Scientist: The target is molybdopterin adenylyltransferase from Pyrococcus furiosus, and the binder is a 65-residue minibinder.

Target sequence: MGVEEHKKEAPKTFKFGVITVSDKGAKGEREDKSGPLIIEELSKLGEHVYYKIVPDDKIEVLIALFEAIKSGADVVVTTGGTGITRRDITIESIKPLFDKELSFGEVFRAKSYEEVGYATVLTRATAGIIRGQERIVVVFSLPGSVNAVKTGLEIIKSEVFHILKHARE

Starting binder: SEEEEIKRLARALVRLPDGRGDPEYRAELRELVKKLVEDPEFLGKVFKEFIDEEIRAEARRRRRR

Predicted starting complex, target first:
Amino acid sequence: MGVEEHKKEAPKTFKFGVITVSDKGAKGEREDKSGPLIIEELSKLGEHVYYKIVPDDKIEVLIALFEAIKSGADVVVTTGGTGITRRDITIESIKPLFDKELSFGEVFRAKSYEEVGYATVLTRATAGIIRGQERIVVVFSLPGSVNAVKTGLEIIKSEVFHILKHARE
Amino acid sequence: SEEEEIKRLARALVRLPDGRGDPEYRAELRELVKKLVEDPEFLGKVFKEFIDEEIRAEARRRRRR
Repeated sequence: MGVEEHKKEAPKTFKFGVITVSDKGAKGEREDKSGPLIIEELSKLGEHVYYKIVPDDKIEVLIALFEAIKSGADVVVTTGGTGITRRDITIESIKPLFDKELSFGEVFRAKSYEEVGYATVLTRATAGIIRGQERIVVVFSLPGSVNAVKTGLEIIKSEVFHILKHARE
Repeated sequence: SEEEEIKRLARALVRLPDGRGDPEYRAELRELVKKLVEDPEFLGKVFKEFIDEEIRAEARRRRRR
């Protein structure tokens, strides 16, 4: 049985939340172009149930993740806070929650390499599964730029149903 | 026990009202999360239990309609 047959057996929809991590966005000092793009593109496949812009703060990121899950999200996409600076804390905030980490980051960096070459080493995009006994939630963490969001969405839209199916088995 | 504390905290998180504009809700949630971030392994365990408890709570809410 091939990968394509597995995708045919996967769920046909999902509920999703979007979290933009940006100090300036949270203060209203910068328009969030990345969050709305994620919402627009994933709404073609699933139901949008949560959107929030939070500062670069571990507590606020976790509160937003908690709220997205309470809103019914099976998939959460974050954008921002995935670089290497001291202020980049998104991955460190969510990674302790993962039961399993996906190879999403490797695929993301391979695609990003085609555009920016070795500068891809600065990109820490990741994804993982939070697994309870009765439910799973998949979290994708993307860099904040619109270009990085487009790269991440290409991968997510291709694989999200397949990921959900296998994570639930 | 740790298992009992994990379940207690997960249930507390489920019980918090879903109200983004409610200052008391947000202050209480922030205090719970603030304590949990000091121990990431424990945070992970509580979050995993929380997602299961949320399904159970939603099922109970639907039965009452």

Where does the binder sit?

Colleague: Along a target helix bearing Ile59, Ile63, Phe66 and Lys70, and over neighboring patches around Leu97 and Ile130. All structures and binding outcomes here are computed, not measured. Each round edits the best binder so far, the reference.

Scientist: Does tryptophan in place of Phe50 leave affinity intact?

Colleague: Yes, predicted affinity is about the same, so the reference stays. Either ring, on the binder's third helix, rests against target Phe66, Ile69 and Lys70.

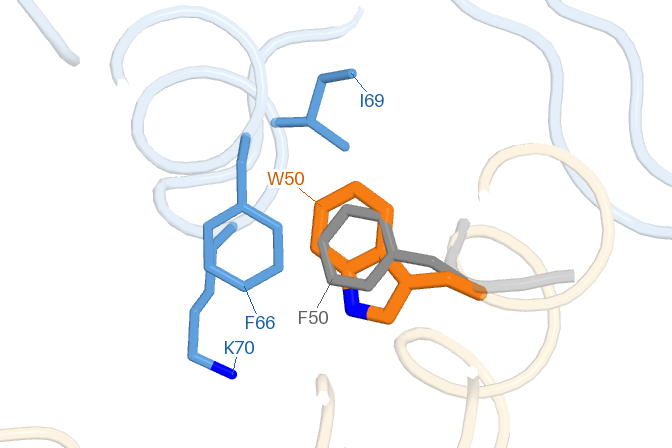
Tryptophan (orange) in place of Phe50 (gray), with target Phe66, Ile69 and Lys70 in blue. Dashes in these pictures mark polar contacts in a single prediction; a bond that most other predictions lack is treated as absent in the text.

Scientist: Can I order aspartate in place of Leu16 without losing binding?

Colleague: No, binding is predicted to drop. This first-helix position loses its backbone hydrogen bond to target Lys70, as does binder Val14. Aspartate is a poor helix former and may shift the local backbone.

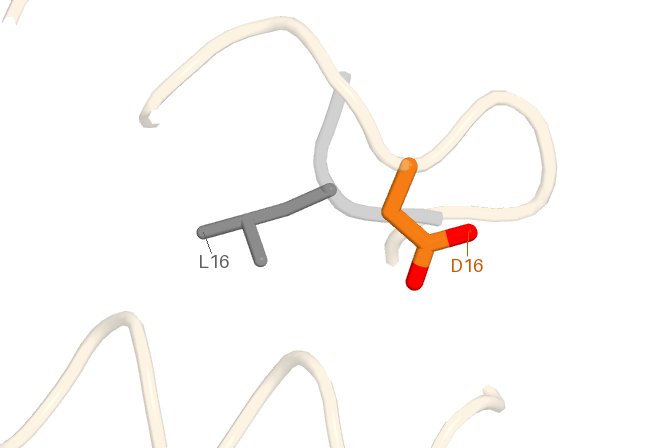
Aspartate in place of Leu16, with no target residue near enough to draw.

Scientist: Does isoleucine in place of Arg26 reduce binding?

Colleague: Yes, it reduces predicted binding. The arginine, on the second helix, forms salt bridges with target Glu60 and Glu67, while isoleucine finds no lasting contact. Pairing with those acids probably matters in this reference.

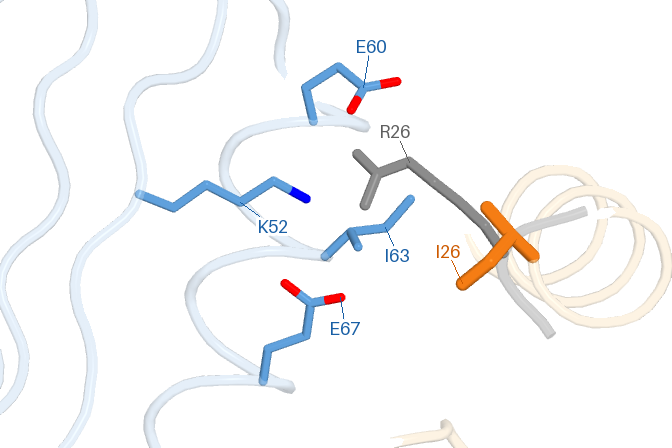
Isoleucine in place of Arg26, with target Lys52, Glu60, Ile63 and Glu67.

Scientist: Do aspartate in place of Arg20, tryptophan in place of Arg26 and leucine in place of Pro40 strengthen binding?

Colleague: No, predicted binding gets far weaker. Before, the binder's loop residue Arg20 grazes target Tyr51, its Arg26 pairs with the target glutamates, and its Pro40 meets target Pro96. Afterward the binder cannot be placed reliably, and no single edit can be blamed.

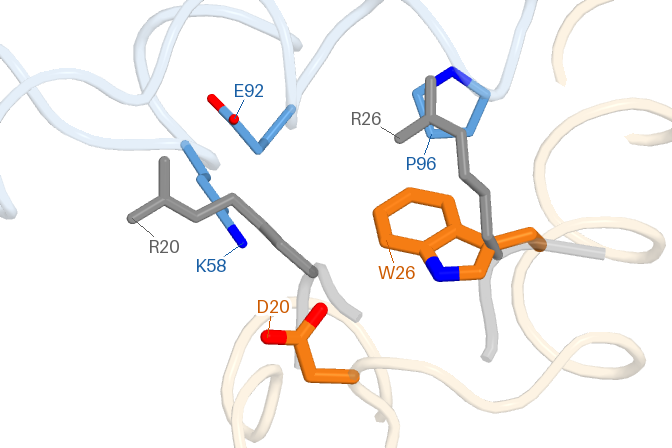
Tryptophan in place of Arg26 and aspartate in place of Arg20, with the old binder overlaid on the new pose near target Lys58, Glu92 and Pro96.

Scientist: Is affinity intact with glutamate in place of Leu16, valine in place of Phe47 and tyrosine in place of Phe50?

Colleague: No, computed affinity drops. Binder position 16 loses its backbone bond to target Lys70. Valine reaches target Ile130 but gives up Leu65 and Ile69, while tyrosine adds a hydrogen bond to the backbone of target Phe66. Valine may underfill this hydrophobic patch, though the effects cannot be separated.

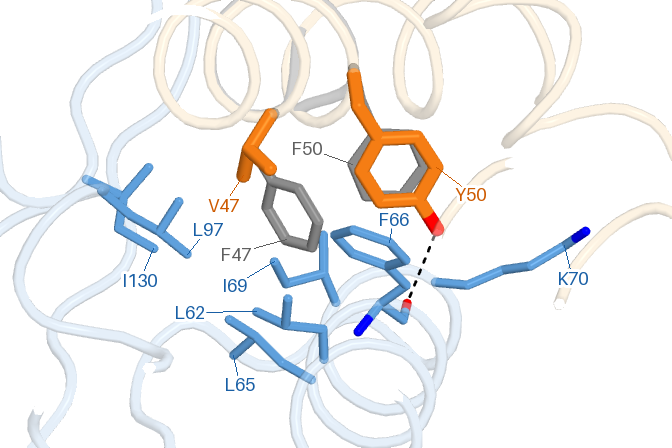
Valine in place of Phe47 and tyrosine in place of Phe50, with target Leu65, Phe66, Ile69, Leu97 and Ile130.

Scientist: Can I safely order isoleucine in place of Lys48, leucine in place of Phe50 and tyrosine in place of Arg56?

Colleague: No, binding is expected to fall sharply. In the reference, the lysine lies against target Asp99 and Arg131, the phenylalanine covers target Phe66, and the arginine pairs with target Glu134. With these third-helix residues changed, there is no trustworthy pose to show which loss matters.

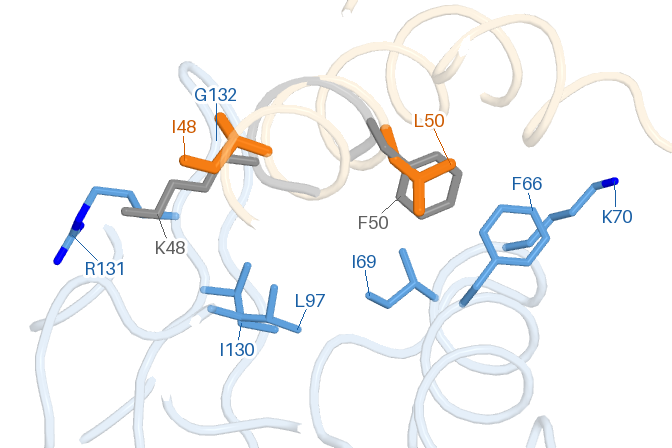
Isoleucine in place of Lys48 and leucine in place of Phe50, with target Phe66, Ile69, Ile130 and Arg131.

Scientist: Does valine in place of Pro17 reduce binding?

Colleague: No, it greatly increases predicted binding, and this becomes the reference. Proline has no stable contact, whereas valine nestles against target Glu67 and Lys70. Binder Asp18 gains a salt bridge to that lysine and binder Arg20 reaches that glutamate, although the backbone bonds to the lysine and binder Arg26's bridge to the glutamate disappear. Removing proline may let the end of the first helix settle differently.

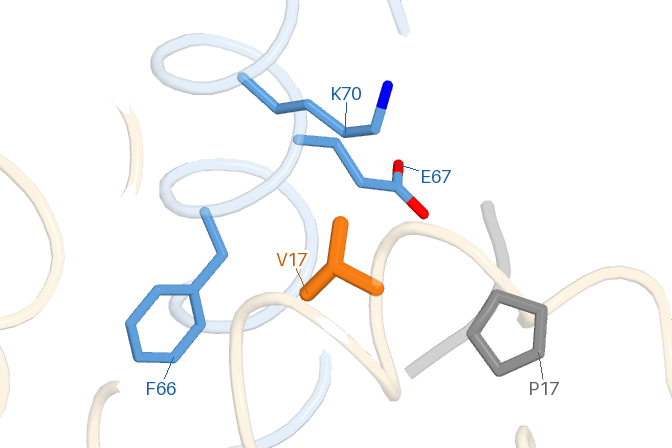
Valine in place of Pro17, with the old binder overlaid on the new pose near target Phe66, Glu67 and Lys70.

Scientist: On this reference, does tryptophan in place of Phe50 strengthen binding?

Colleague: Yes, it strengthens predicted binding and joins Val17 in the reference. Both rings touch target Phe66 and Ile69, so the contacts don't explain the gain. Since the same edit is neutral alongside binder Pro17, its value seems to depend on its surroundings.

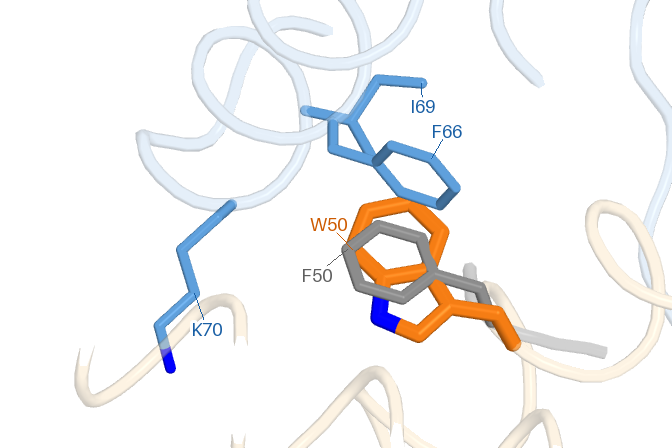
Tryptophan in place of Phe50, with target Phe66, Ile69 and Lys70.

Scientist: Does alanine in place of Lys34 leave affinity intact?

Colleague: Yes, modelled affinity is intact, and the reference is unchanged. Both residues contact target Ile59 from the second helix, suggesting the charge is dispensable.

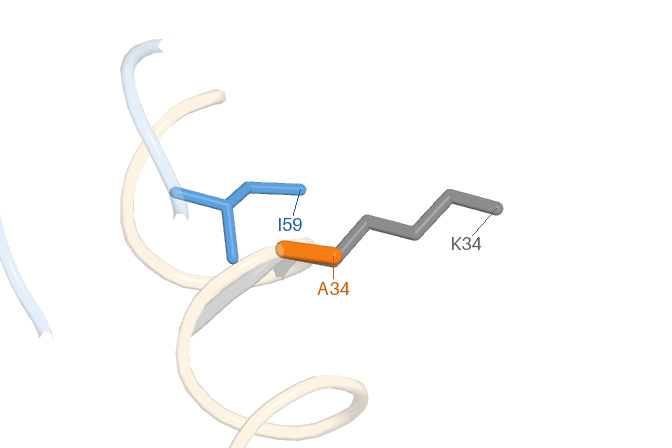
Alanine in place of Lys34, with target Ile59.

Scientist: Can I order tyrosine in place of Arg15, proline in place of Lys48 and glutamine in place of Glu54 without worry?

Colleague: No, predicted binding drops steeply, and the binder sits differently. None of the new residues keeps a firm contact, and binder Glu54's salt bridge to target Lys70 is gone. Proline could distort the third helix, but this round doesn't isolate it.

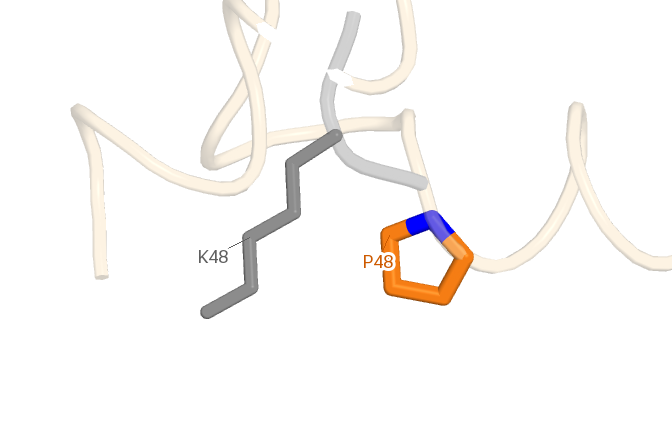
Proline in place of Lys48, with the old binder overlaid on the new pose and no target residue near enough to draw.

Scientist: Does alanine in place of Lys48 reduce binding?

Colleague: Yes, computed binding falls. Either residue only brushes target Arg131 and Gly132, so the local contacts offer no reason. The cost may be indirect: binder Arg20 loses its bridge to target Glu67, and binder Leu43 leaves target Leu62.

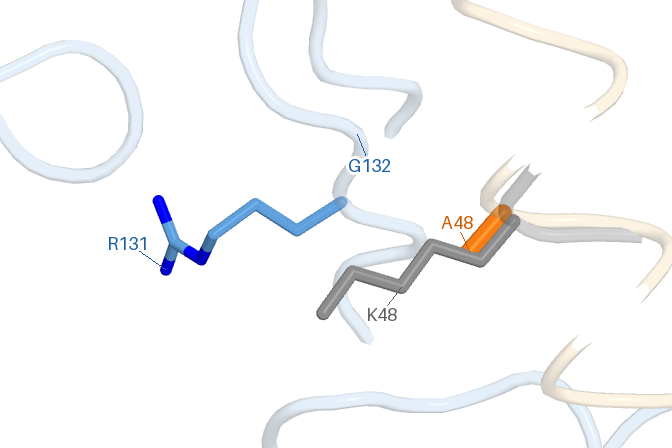
Alanine in place of Lys48, with target Arg131 and Gly132.

Scientist: Does alanine in place of Val37 strengthen binding?

Colleague: No, predicted binding stays about the same, so the reference keeps valine. Both second-helix side chains merely skim target Lys58 and Leu62, presumably leaving little to lose.

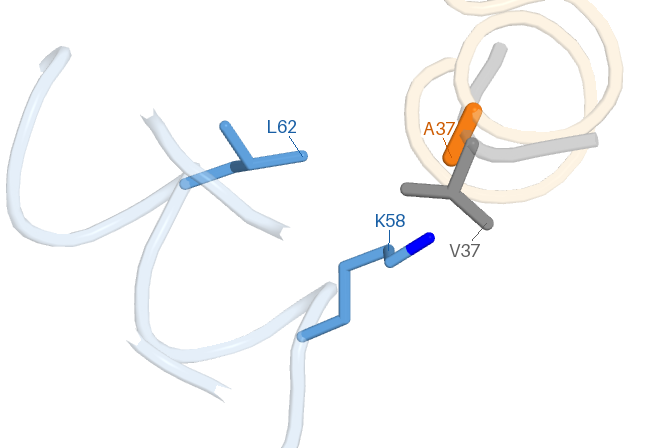
Alanine in place of Val37, with target Lys58 and Leu62.

Scientist: Does glutamine in place of Arg61 preserve affinity?

Colleague: Yes, predicted affinity holds, and the reference stands. The third-helix arginine lies near the similarly charged target Lys70, while glutamine stays clear. Any repulsion relieved appears minor.

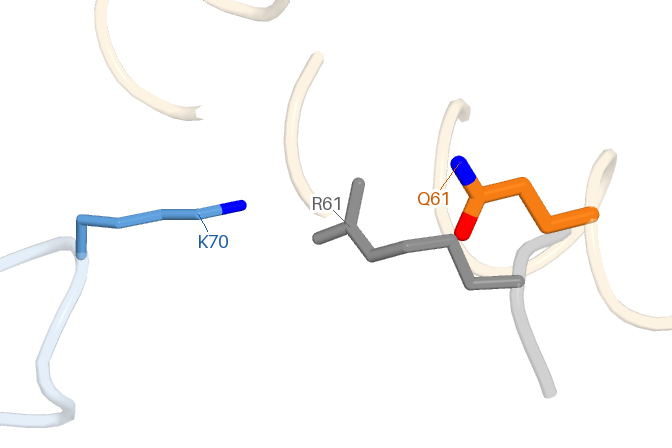
Glutamine in place of Arg61, with target Lys70.

Scientist: Can I order phenylalanine in place of Val17 without losing binding?

Colleague: No, binding is expected to drop. The ring adds target Glu67 to valine's contacts with Phe66 and Lys70. However, binder Leu13, Phe47 and Trp50 lose touch with target Phe66, Ile130 and Ile69, respectively, so its bulk may displace other packing.

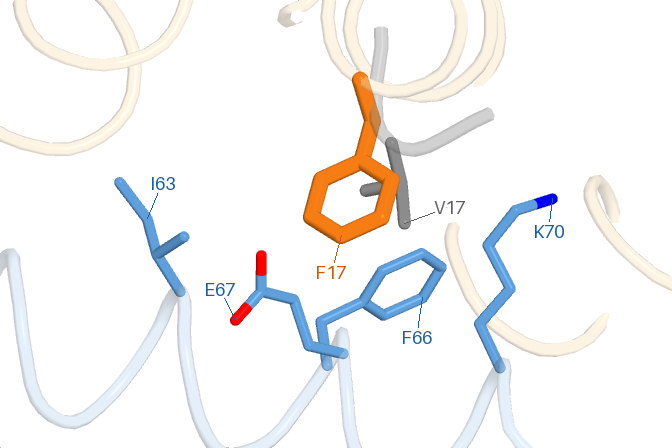
Phenylalanine in place of Val17, with target Ile63, Phe66, Glu67 and Lys70.

Scientist: Do glycine in place of Arg20, tyrosine in place of Glu54 and tyrosine in place of Arg61 reduce binding?

Colleague: Yes, they reduce modelled binding. Glycine forfeits the salt bridge to target Glu67. Binder Tyr54 leans on target Lys70 but cannot pair with its charge, binder Asp18 loses its bridge there too, and binder Tyr61 finds no partner. The missing charge pairs plausibly explain the combined loss.

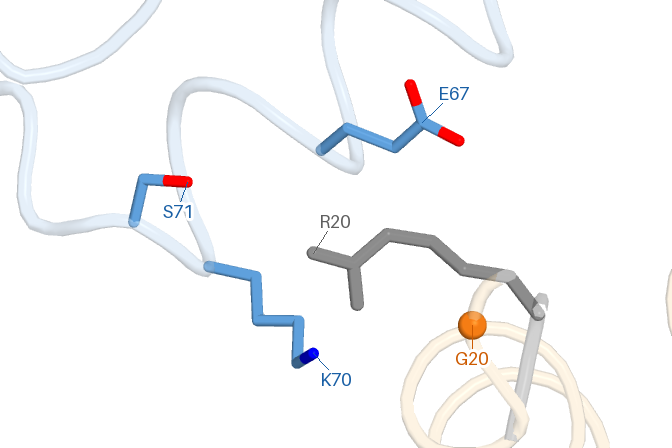
Glycine in place of Arg20, with target Glu67, Lys70 and Ser71.

Scientist: Does leucine in place of Gly44 strengthen binding?

Colleague: No, predicted binding gets weaker. Glycine hardly reaches target Pro96 and Leu97, and leucine presses against the latter. But binder Leu43 loses target Leu62, and binder Phe47 loses target Leu65, as though the added bulk props the third helix away.

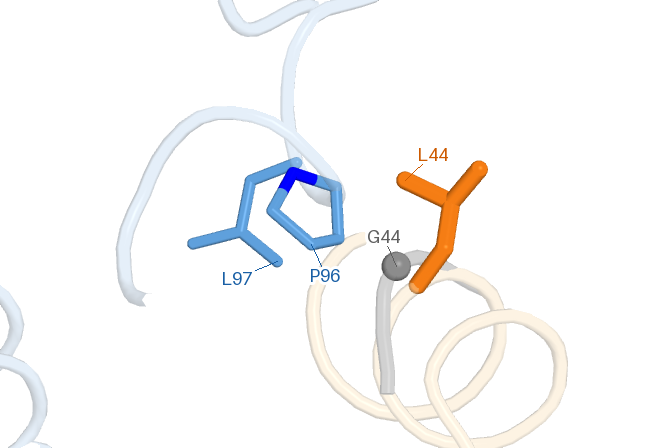
Leucine in place of Gly44, with target Pro96 and Leu97.

Scientist: Do methionine in place of Arg26, alanine in place of Val37 and methionine in place of Ile51 leave affinity intact?

Colleague: Predicted affinity actually rises slightly, making this the reference. Binder Met51 keeps isoleucine's contacts with target Ile130 and Arg135 and adds Ile136, while binder Ala37 remains peripheral. Binder Met26 gives up the bridges to target Glu60 and Glu67, but also removes a positive charge near target Lys52. That may be tolerable now that binder Arg20 pairs with target Glu67. No single edit can take the credit.

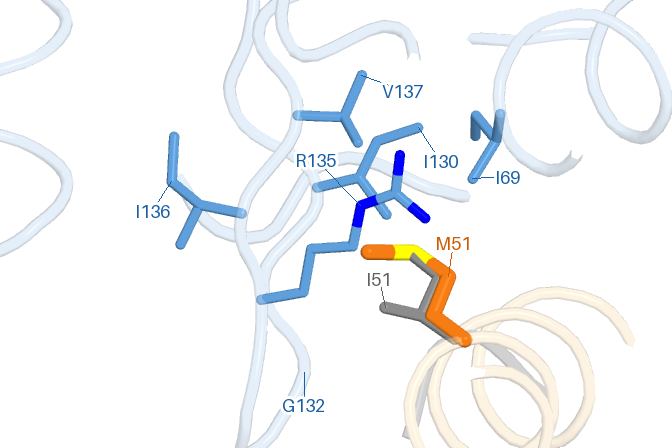
Methionine in place of Ile51, with target Ile69, Ile130, Arg135 and Ile136.

Scientist: Which design is best overall?

Colleague: That one, carrying Val17, Met26, Ala37, Trp50 and Met51. It is predicted to bind far better than the start, with a confidently modelled interface.

Final binder: SEEEEIKRLARALVRLVDGRGDPEYMAELRELVKKLAEDPEFLGKVFKEWMDEEIRAEARRRRRR

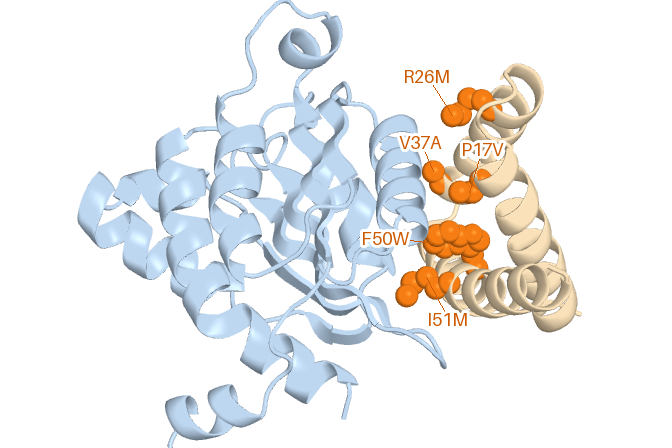
The whole final complex, with the target pale blue, the binder pale orange and side chains that differ from the start as orange spheres.

Scientist: What does this target want from a binder?

Colleague: The predictions favor hydrophobic cover around target Phe66 and Ile69, with aromatic rings at binder positions 47 and 50. A compact valine at binder position 17 gives the largest gain, and with it tryptophan outperforms phenylalanine at 50. Binder Leu13, Leu29, Val33, Leu43 and Met51 extend the nonpolar surface.

Around that, they favor complementary charges: binder Asp18 and Glu54 with target Lys70, binder Arg20 with target Glu67, and binder Arg30 with target Glu60. Binder Asp52 hydrogen-bonds to the target backbone at Gln133 and Glu134. None of these polar residues is tested alone.

On the binder, positions 34, 37 and 61 tolerate the smaller residues tried, while Lys48 is best kept. The predictions argue against acids at 16, a bulky ring at 17, leucine at 44, and leaving target Glu67 or Lys70 without a charged partner.